Interviewer: The target is a heavy-metal-associated domain-containing protein from Azonexus, possibly just one domain of it.

Target sequence: MHRQLFKVGGLNDIHRMQMLTSAIQDLPSVTHIDISLESSEVDVEHGNFVSPEEILQAIVDAGFDAEYTAH

Starting nanobody, numbered sequentially along the chain: QVQLVESGGGSVQAGGSLRLSCAASGYTISNSVVAWFRQAPGKGDERVAVISARSGSTNYADSVKGRFTISQDNAKNTVYLQMNSLKPEDTALYYCASEIPLEGGELEENWGQGTQVTVSS

Designer: All structures and binding outcomes here are computed predictions, and none is confirmed by measurement.

Interviewer: The first variant changes Ser57 to Ala in the binder's CDR2, where the serine rests against the target's Pro28. What happens?

Designer: The modelled interaction gets stronger, and this variant becomes the incumbent, the design to beat. Ala57 keeps Pro28 and also reaches the target's Asp26, although the binder's Glu99 loses a hydrogen bond to the target's Phe49 backbone. A methyl group probably suits the nonpolar proline ring better than a hydroxyl does.

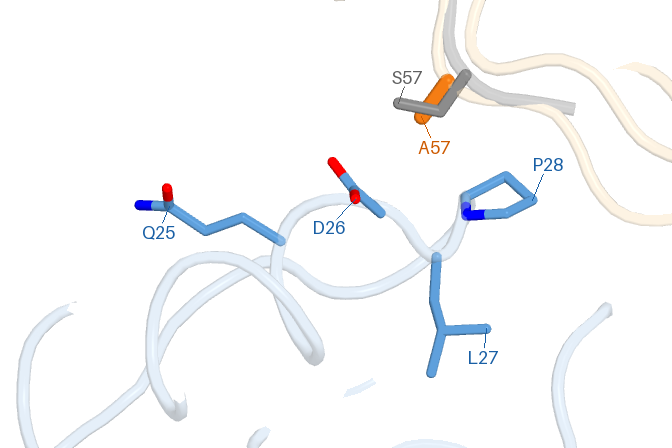
Ser57 to Ala beside Asp26 and Pro28, with the old side chain in gray, the new one in orange and the target's residues in blue. Only one of the repeated predictions is pictured each time, with dashes for its possible hydrogen bonds; the text follows the consensus of the predictions, so the two can differ.

Interviewer: The binder's Ser52, also in CDR2, touches the same proline. What about Ser52 to Asn?

Designer: That is predicted to impair binding, so serine stays. Asn52 still meets Pro28, and Glu99 regains its bond to the Phe49 backbone. The contacts don't explain the loss, though a larger side chain may fit less comfortably.

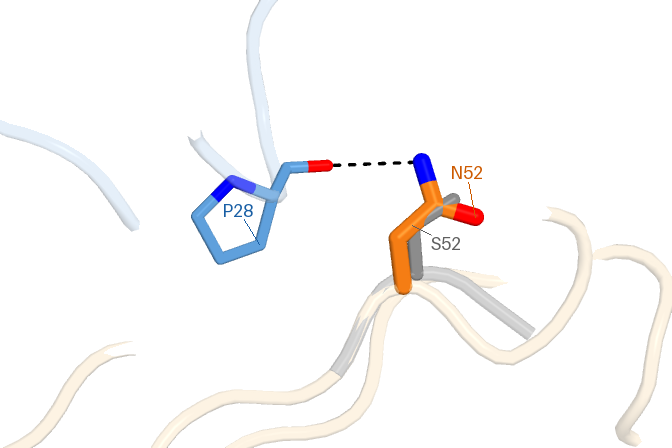
Ser52 to Asn, shown with the target's Pro28.

Interviewer: In CDR3, Glu99 hydrogen-bonds to the target's Ser29 and the backbone of Asn48, and lies against Gly47 and Phe49. How does Glu99 to Phe fare?

Designer: It is expected to hurt badly. No reliable bound arrangement emerges, so there are no new contacts to describe. A phenyl ring cannot replace the carboxylate's hydrogen bonds, which is a likely cause.

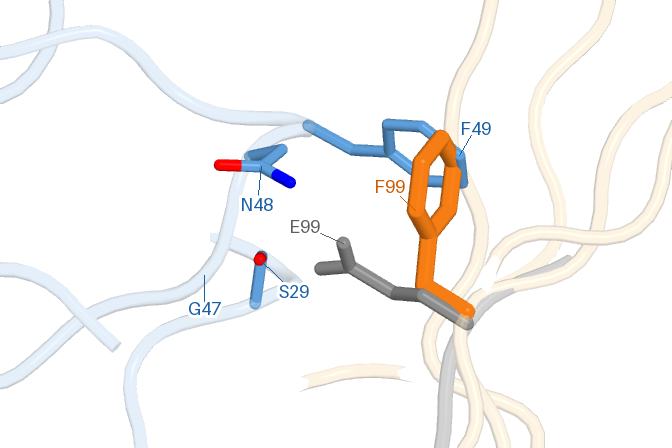
Glu99 to Phe, laid onto the earlier design's pose near the target's Ser29, Gly47, Asn48 and Phe49.

Interviewer: Further along CDR3, Leu107 contacts the target's Met1 and Gly47. What does Leu107 to Asn do?

Designer: The modelled interaction weakens. Asn107 only grazes Met1, Gly47 and Asn48. A shorter, polar side chain seems a poor substitute for leucine's hydrocarbon surface next to a methionine.

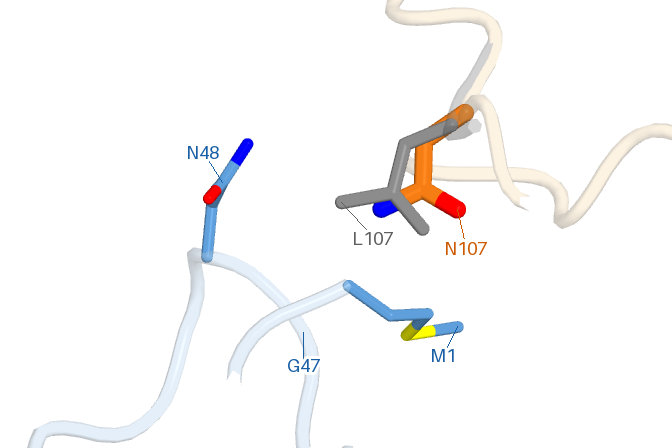
Leu107 to Asn, shown with the target's Met1, Gly47 and Asn48.

Interviewer: Ala97, at the base of CDR3, sits against the target's Phe49. Suppose we change Ala97 to Met?

Designer: The prediction is deleterious, and the complex has no dependable placement. The binder's Val33, Ala35, Phe37, Arg47 and Val50 already surround Phe49, so I suspect methionine takes up space that the ring needs.

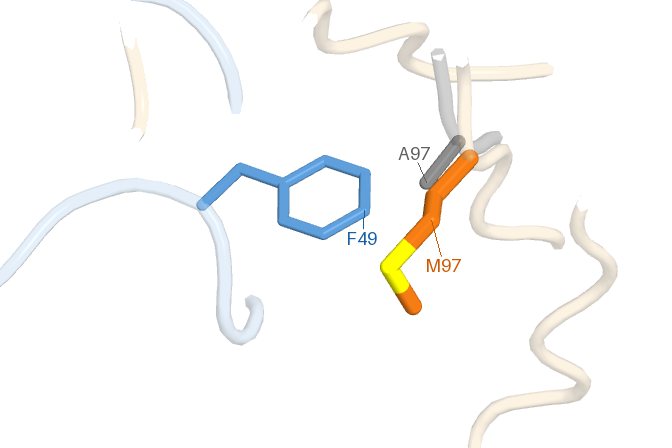
Ala97 to Met, shown with the target's Phe49.

Interviewer: Pro101 in CDR3 touches only the target's Met1. How about Pro101 to Phe?

Designer: This is predicted to improve binding, and it joins Ala57 in the incumbent. Phe101 keeps Met1 and extends to the target's Thr31 and Gly47. The broad ring plausibly covers surface that the compact proline cannot reach.

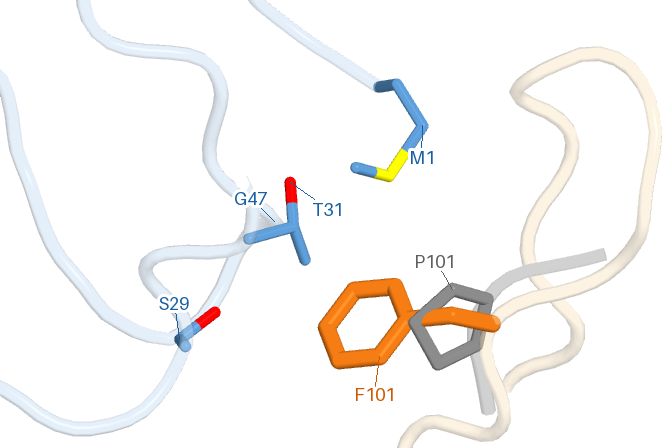
Pro101 to Phe among the target's Met1, Ser29, Thr31 and Gly47.

Interviewer: In this incumbent, Leu107 leans on Met1 alone. What comes of Leu107 to His?

Designer: It is expected to hurt, so leucine remains. His107 holds on to Met1 and hydrogen-bonds to the target's Asn48, which the binder's Glu109 now also presses against. A new hydrogen bond need not be a net gain, because polar groups must give up water to form it, and an aliphatic side chain may simply fit better.

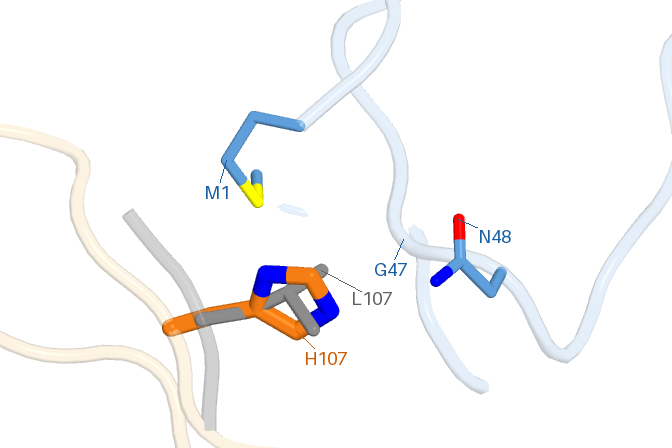
Leu107 to His, shown with the target's Met1, Gly47 and Asn48.

Interviewer: Back in CDR2, with Ser52 against Pro28, what is the verdict on Ser52 to His?

Designer: Predicted binding is impaired. His52 still touches Pro28, and the binder's Val33 now does too. As with asparagine, the larger side chain finds no new partner, which hints that bulk is unwelcome here.

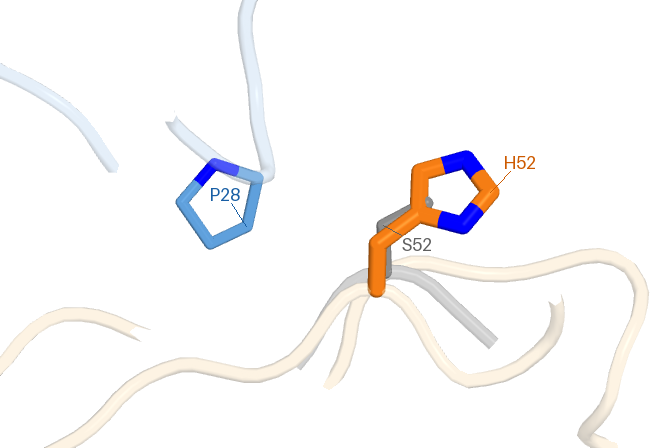
Ser52 to His, shown with the target's Pro28.

Interviewer: Glu99 still bonds to Ser29 and the Asn48 backbone, while touching the target's stretch from Gly47 to Phe49. What about Glu99 to Lys?

Designer: That is predicted to be strongly deleterious, with no trustworthy docking to inspect. Lysine reverses the charge and donates hydrogen bonds where glutamate accepts them, so it probably cannot satisfy the same partners.

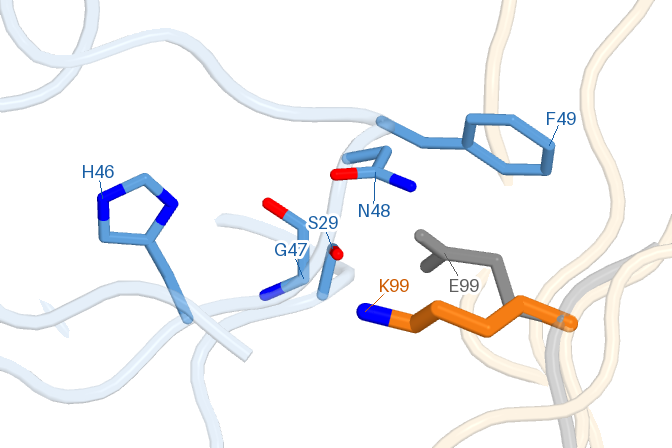
Glu99 to Lys, laid onto the earlier design's pose near the target's Ser29, Gly47, Asn48 and Phe49.

Interviewer: Asn59 in CDR2 is another neighbour of Pro28. What follows from Asn59 to Asp?

Designer: The modelled interaction gets weaker. Asp59 keeps Pro28 but puts a negative charge close to the target's Glu54, and repulsion is the likely cost. The binder's Val33 gains contact with Pro28 and its Gly105 forms a backbone hydrogen bond with Met1, apparently without making up for it.

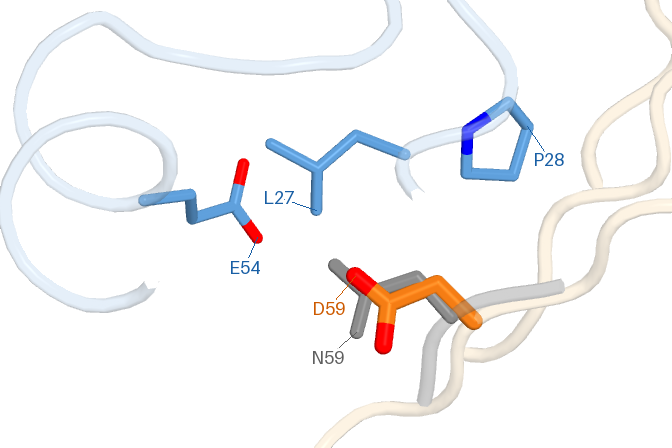
Asn59 to Asp, shown with the target's Leu27, Pro28 and Glu54.

Interviewer: Take Glu99 again, bridging Ser29 and the loop around Asn48. How does Glu99 to Asp compare?

Designer: It is expected to hurt a great deal, despite keeping the charge. Asp99 bonds to Asn48 and its backbone and touches Phe49, but loses Ser29 and Gly47. Elsewhere in the binder, Leu107 picks up Gly47 as Phe101 loses it, and Glu109 loses its hydrogen bond to Asn48. Aspartate is one carbon shorter, so reach appears to matter as well as charge.

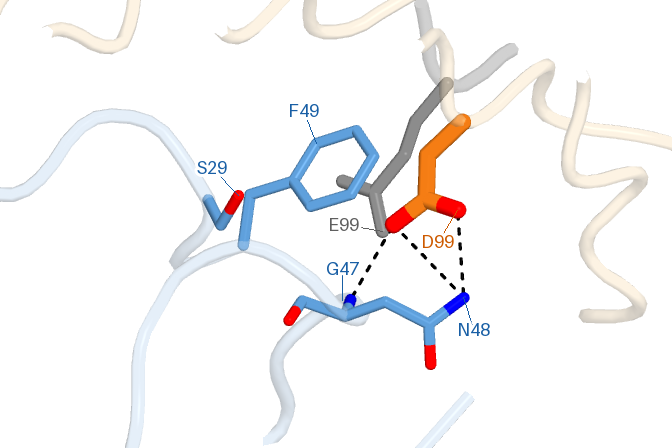
Glu99 to Asp, shown with the target's Ser29, Gly47, Asn48 and Phe49.

Interviewer: The binder's Phe101 lies across Met1, Thr31 and Gly47. And Phe101 to Tyr?

Designer: The change is predicted to impair binding, so phenylalanine stays. Tyr101 retains Met1 and Thr31 and hydrogen-bonds to Ser29, but leaves Gly47. Accommodating the hydroxyl may shift the ring from a better position.

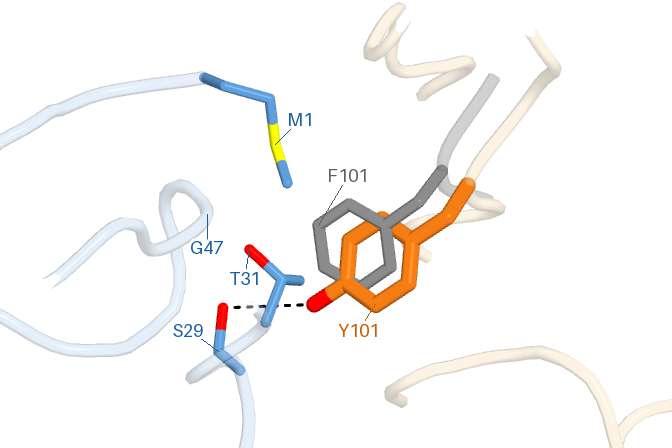
Phe101 to Tyr among the target's Met1, Ser29, Thr31 and Gly47.

Interviewer: With Leu107 still resting on Met1, what happens with Leu107 to Ala?

Designer: The modelled interaction is weaker. Ala107 hardly reaches Met1, which suggests that a nonpolar side chain also needs enough size to span the gap.

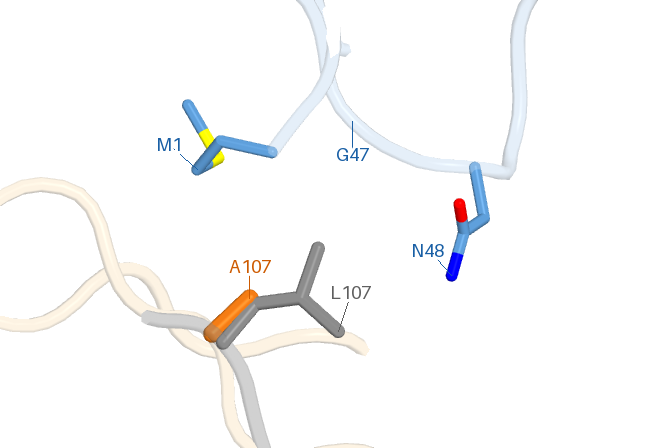
Leu107 to Ala, shown with the target's Met1, Gly47 and Asn48.

Interviewer: And Leu107 to Ile, at that same contact with Met1?

Designer: This is predicted to be beneficial, and the incumbent now carries Ala57, Phe101 and Ile107. Isoleucine touches both Met1 and Gly47, and the binder's Gly105 makes a backbone-to-backbone hydrogen bond with Met1. It matches leucine in size but branches nearer the main chain, which may settle the loop more snugly against the target.

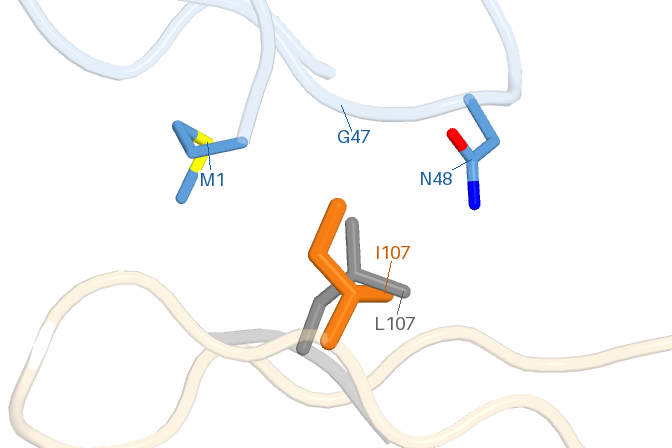
Leu107 to Ile, shown with the target's Met1, Gly47 and Asn48.

Interviewer: From there, with Ile107 against Met1 and Gly47, what does Ile107 to Tyr do?

Designer: Modelled binding gets much weaker, and isoleucine is kept. Tyr107 touches Met1 and hydrogen-bonds to Asn48, but the Gly47 contact and the Gly105 backbone bond both disappear. The large ring may displace the loop, and, as with histidine, bonding to Asn48 does not seem to compensate.

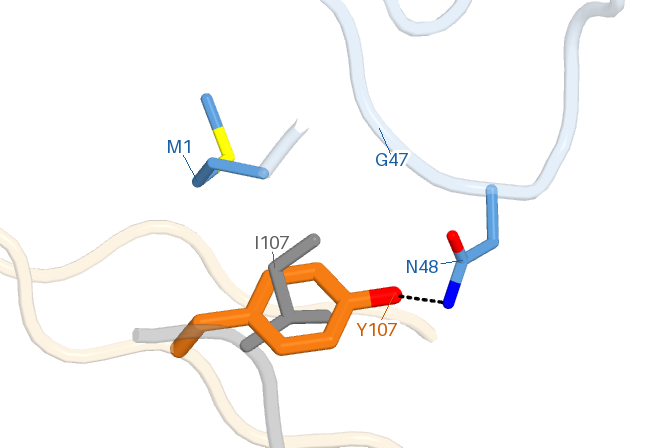
Ile107 to Tyr, shown with the target's Met1, Gly47 and Asn48.

Interviewer: Gly104 in CDR3 has no consistent contact with the target. What about Gly104 to Asn?

Designer: It is predicted to be about neutral, so the incumbent stands. Asn104 finds no lasting partner on the target either, which probably explains why it makes so little difference.

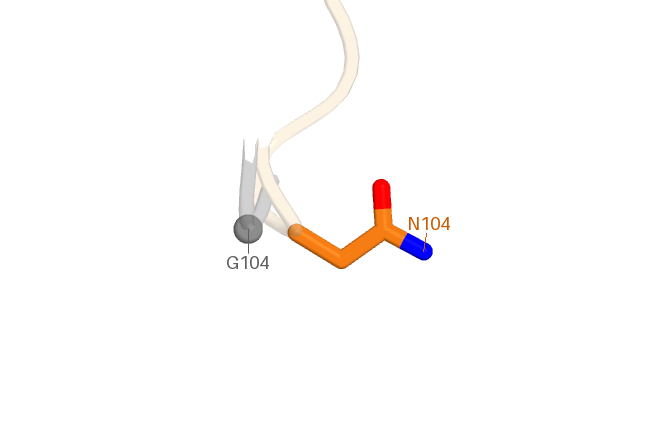
Gly104 to Asn, with no target residue close enough to be drawn.

Interviewer: Ala35 in CDR1 touches the target's Phe49. How does Ala35 to Lys turn out?

Designer: It is expected to hurt severely, and no convincing bound structure results. A long, charged side chain would presumably crowd Phe49 and be hard to bury in its largely nonpolar pocket.

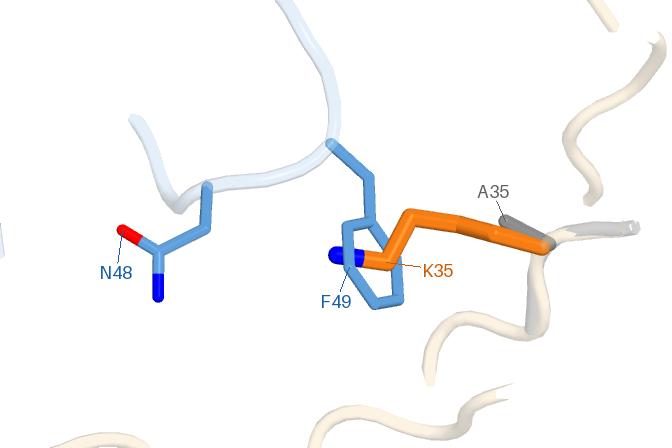
Ala35 to Lys, laid onto the earlier design's pose near the target's Asn48 and Phe49.

Interviewer: Returning to Ser52 and its contact with Pro28, what about Ser52 to Met?

Designer: Binding is predicted to be greatly impaired. Met52 touches Pro28, but Ala57 loses it. Asn59, which hydrogen-bonds to the target's Glu54 in the incumbent, switches to the Asp26 backbone, and Glu109 gains packing against Asn48. Asparagine, histidine and methionine differ in chemistry but are all larger than serine, so limited room is the simplest explanation.

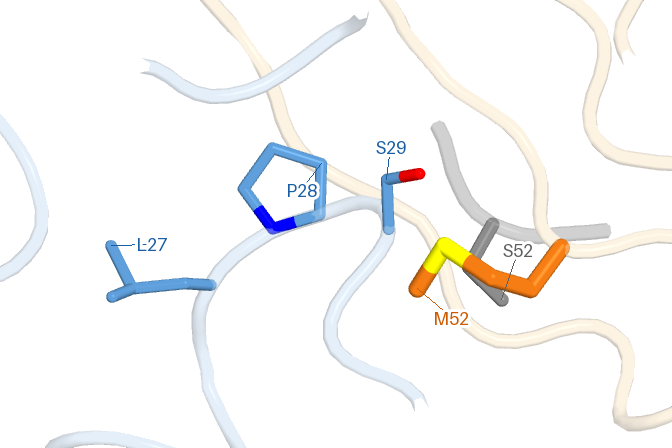
Ser52 to Met, shown with the target's Leu27, Pro28 and Ser29.

Interviewer: Ala97 still lines the pocket for Phe49. What is the result of Ala97 to Pro?

Designer: The modelled interaction weakens sharply. Pro97 still touches Phe49, and Asn59 loses its bond to Glu54, which hardly explains so large a drop. Proline lacks a backbone NH and restricts the main chain, so it may distort the strand leading into CDR3.

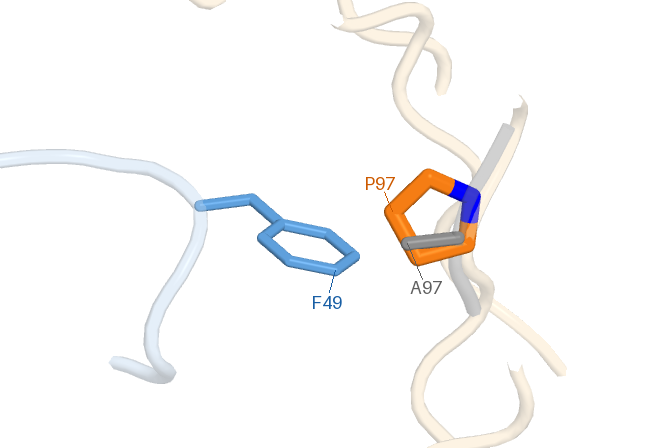
Ala97 to Pro, shown with the target's Phe49.

Interviewer: Which design comes out best overall?

Designer: The one combining Ser57 to Ala, Pro101 to Phe and Leu107 to Ile. It is predicted to bind far better than the starting nanobody, though confidence in its modelled interface is only moderate.

Final sequence: QVQLVESGGGSVQAGGSLRLSCAASGYTISNSVVAWFRQAPGKGDERVAVISARSGATNYADSVKGRFTISQDNAKNTVYLQMNSLKPEDTALYYCASEIFLEGGEIEENWGQGTQVTVSS

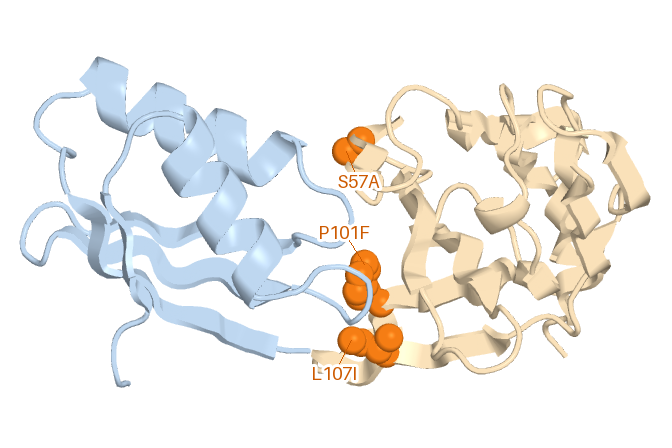
The whole final complex, with the target in pale blue, the binder in pale orange and the side chains that differ from the start as orange spheres.

Interviewer: So what does this target want from a binder?

Designer: The predictions favor a mostly nonpolar pocket for the target's Phe49, formed by the binder's Val33, Ala35, Phe37, Val50 and Ala97, with the small alanines preserved. At its edge, the binder's Arg47 bonds to the Phe49 backbone and forms a salt bridge with Glu54, though no variant tests that arginine. Position 99 favors glutamate, with the charge and length to link the target's Ser29 and Asn48 backbone.

Around the target's Pro28, they favor small residues, Ser52 and Ala57, and an uncharged Asn59 that can hydrogen-bond to Glu54. Near the target's Met1 and Gly47, they favor well-shaped hydrophobic side chains, phenylalanine at 101 and isoleucine at 107.

They disfavor bulk at 52, long side chains in the Phe49 pocket, proline at 97, a negative charge at 59 and a side chain as small as alanine at 107. They also disfavor trading hydrophobic fit at 101 or 107 for an extra hydrogen bond.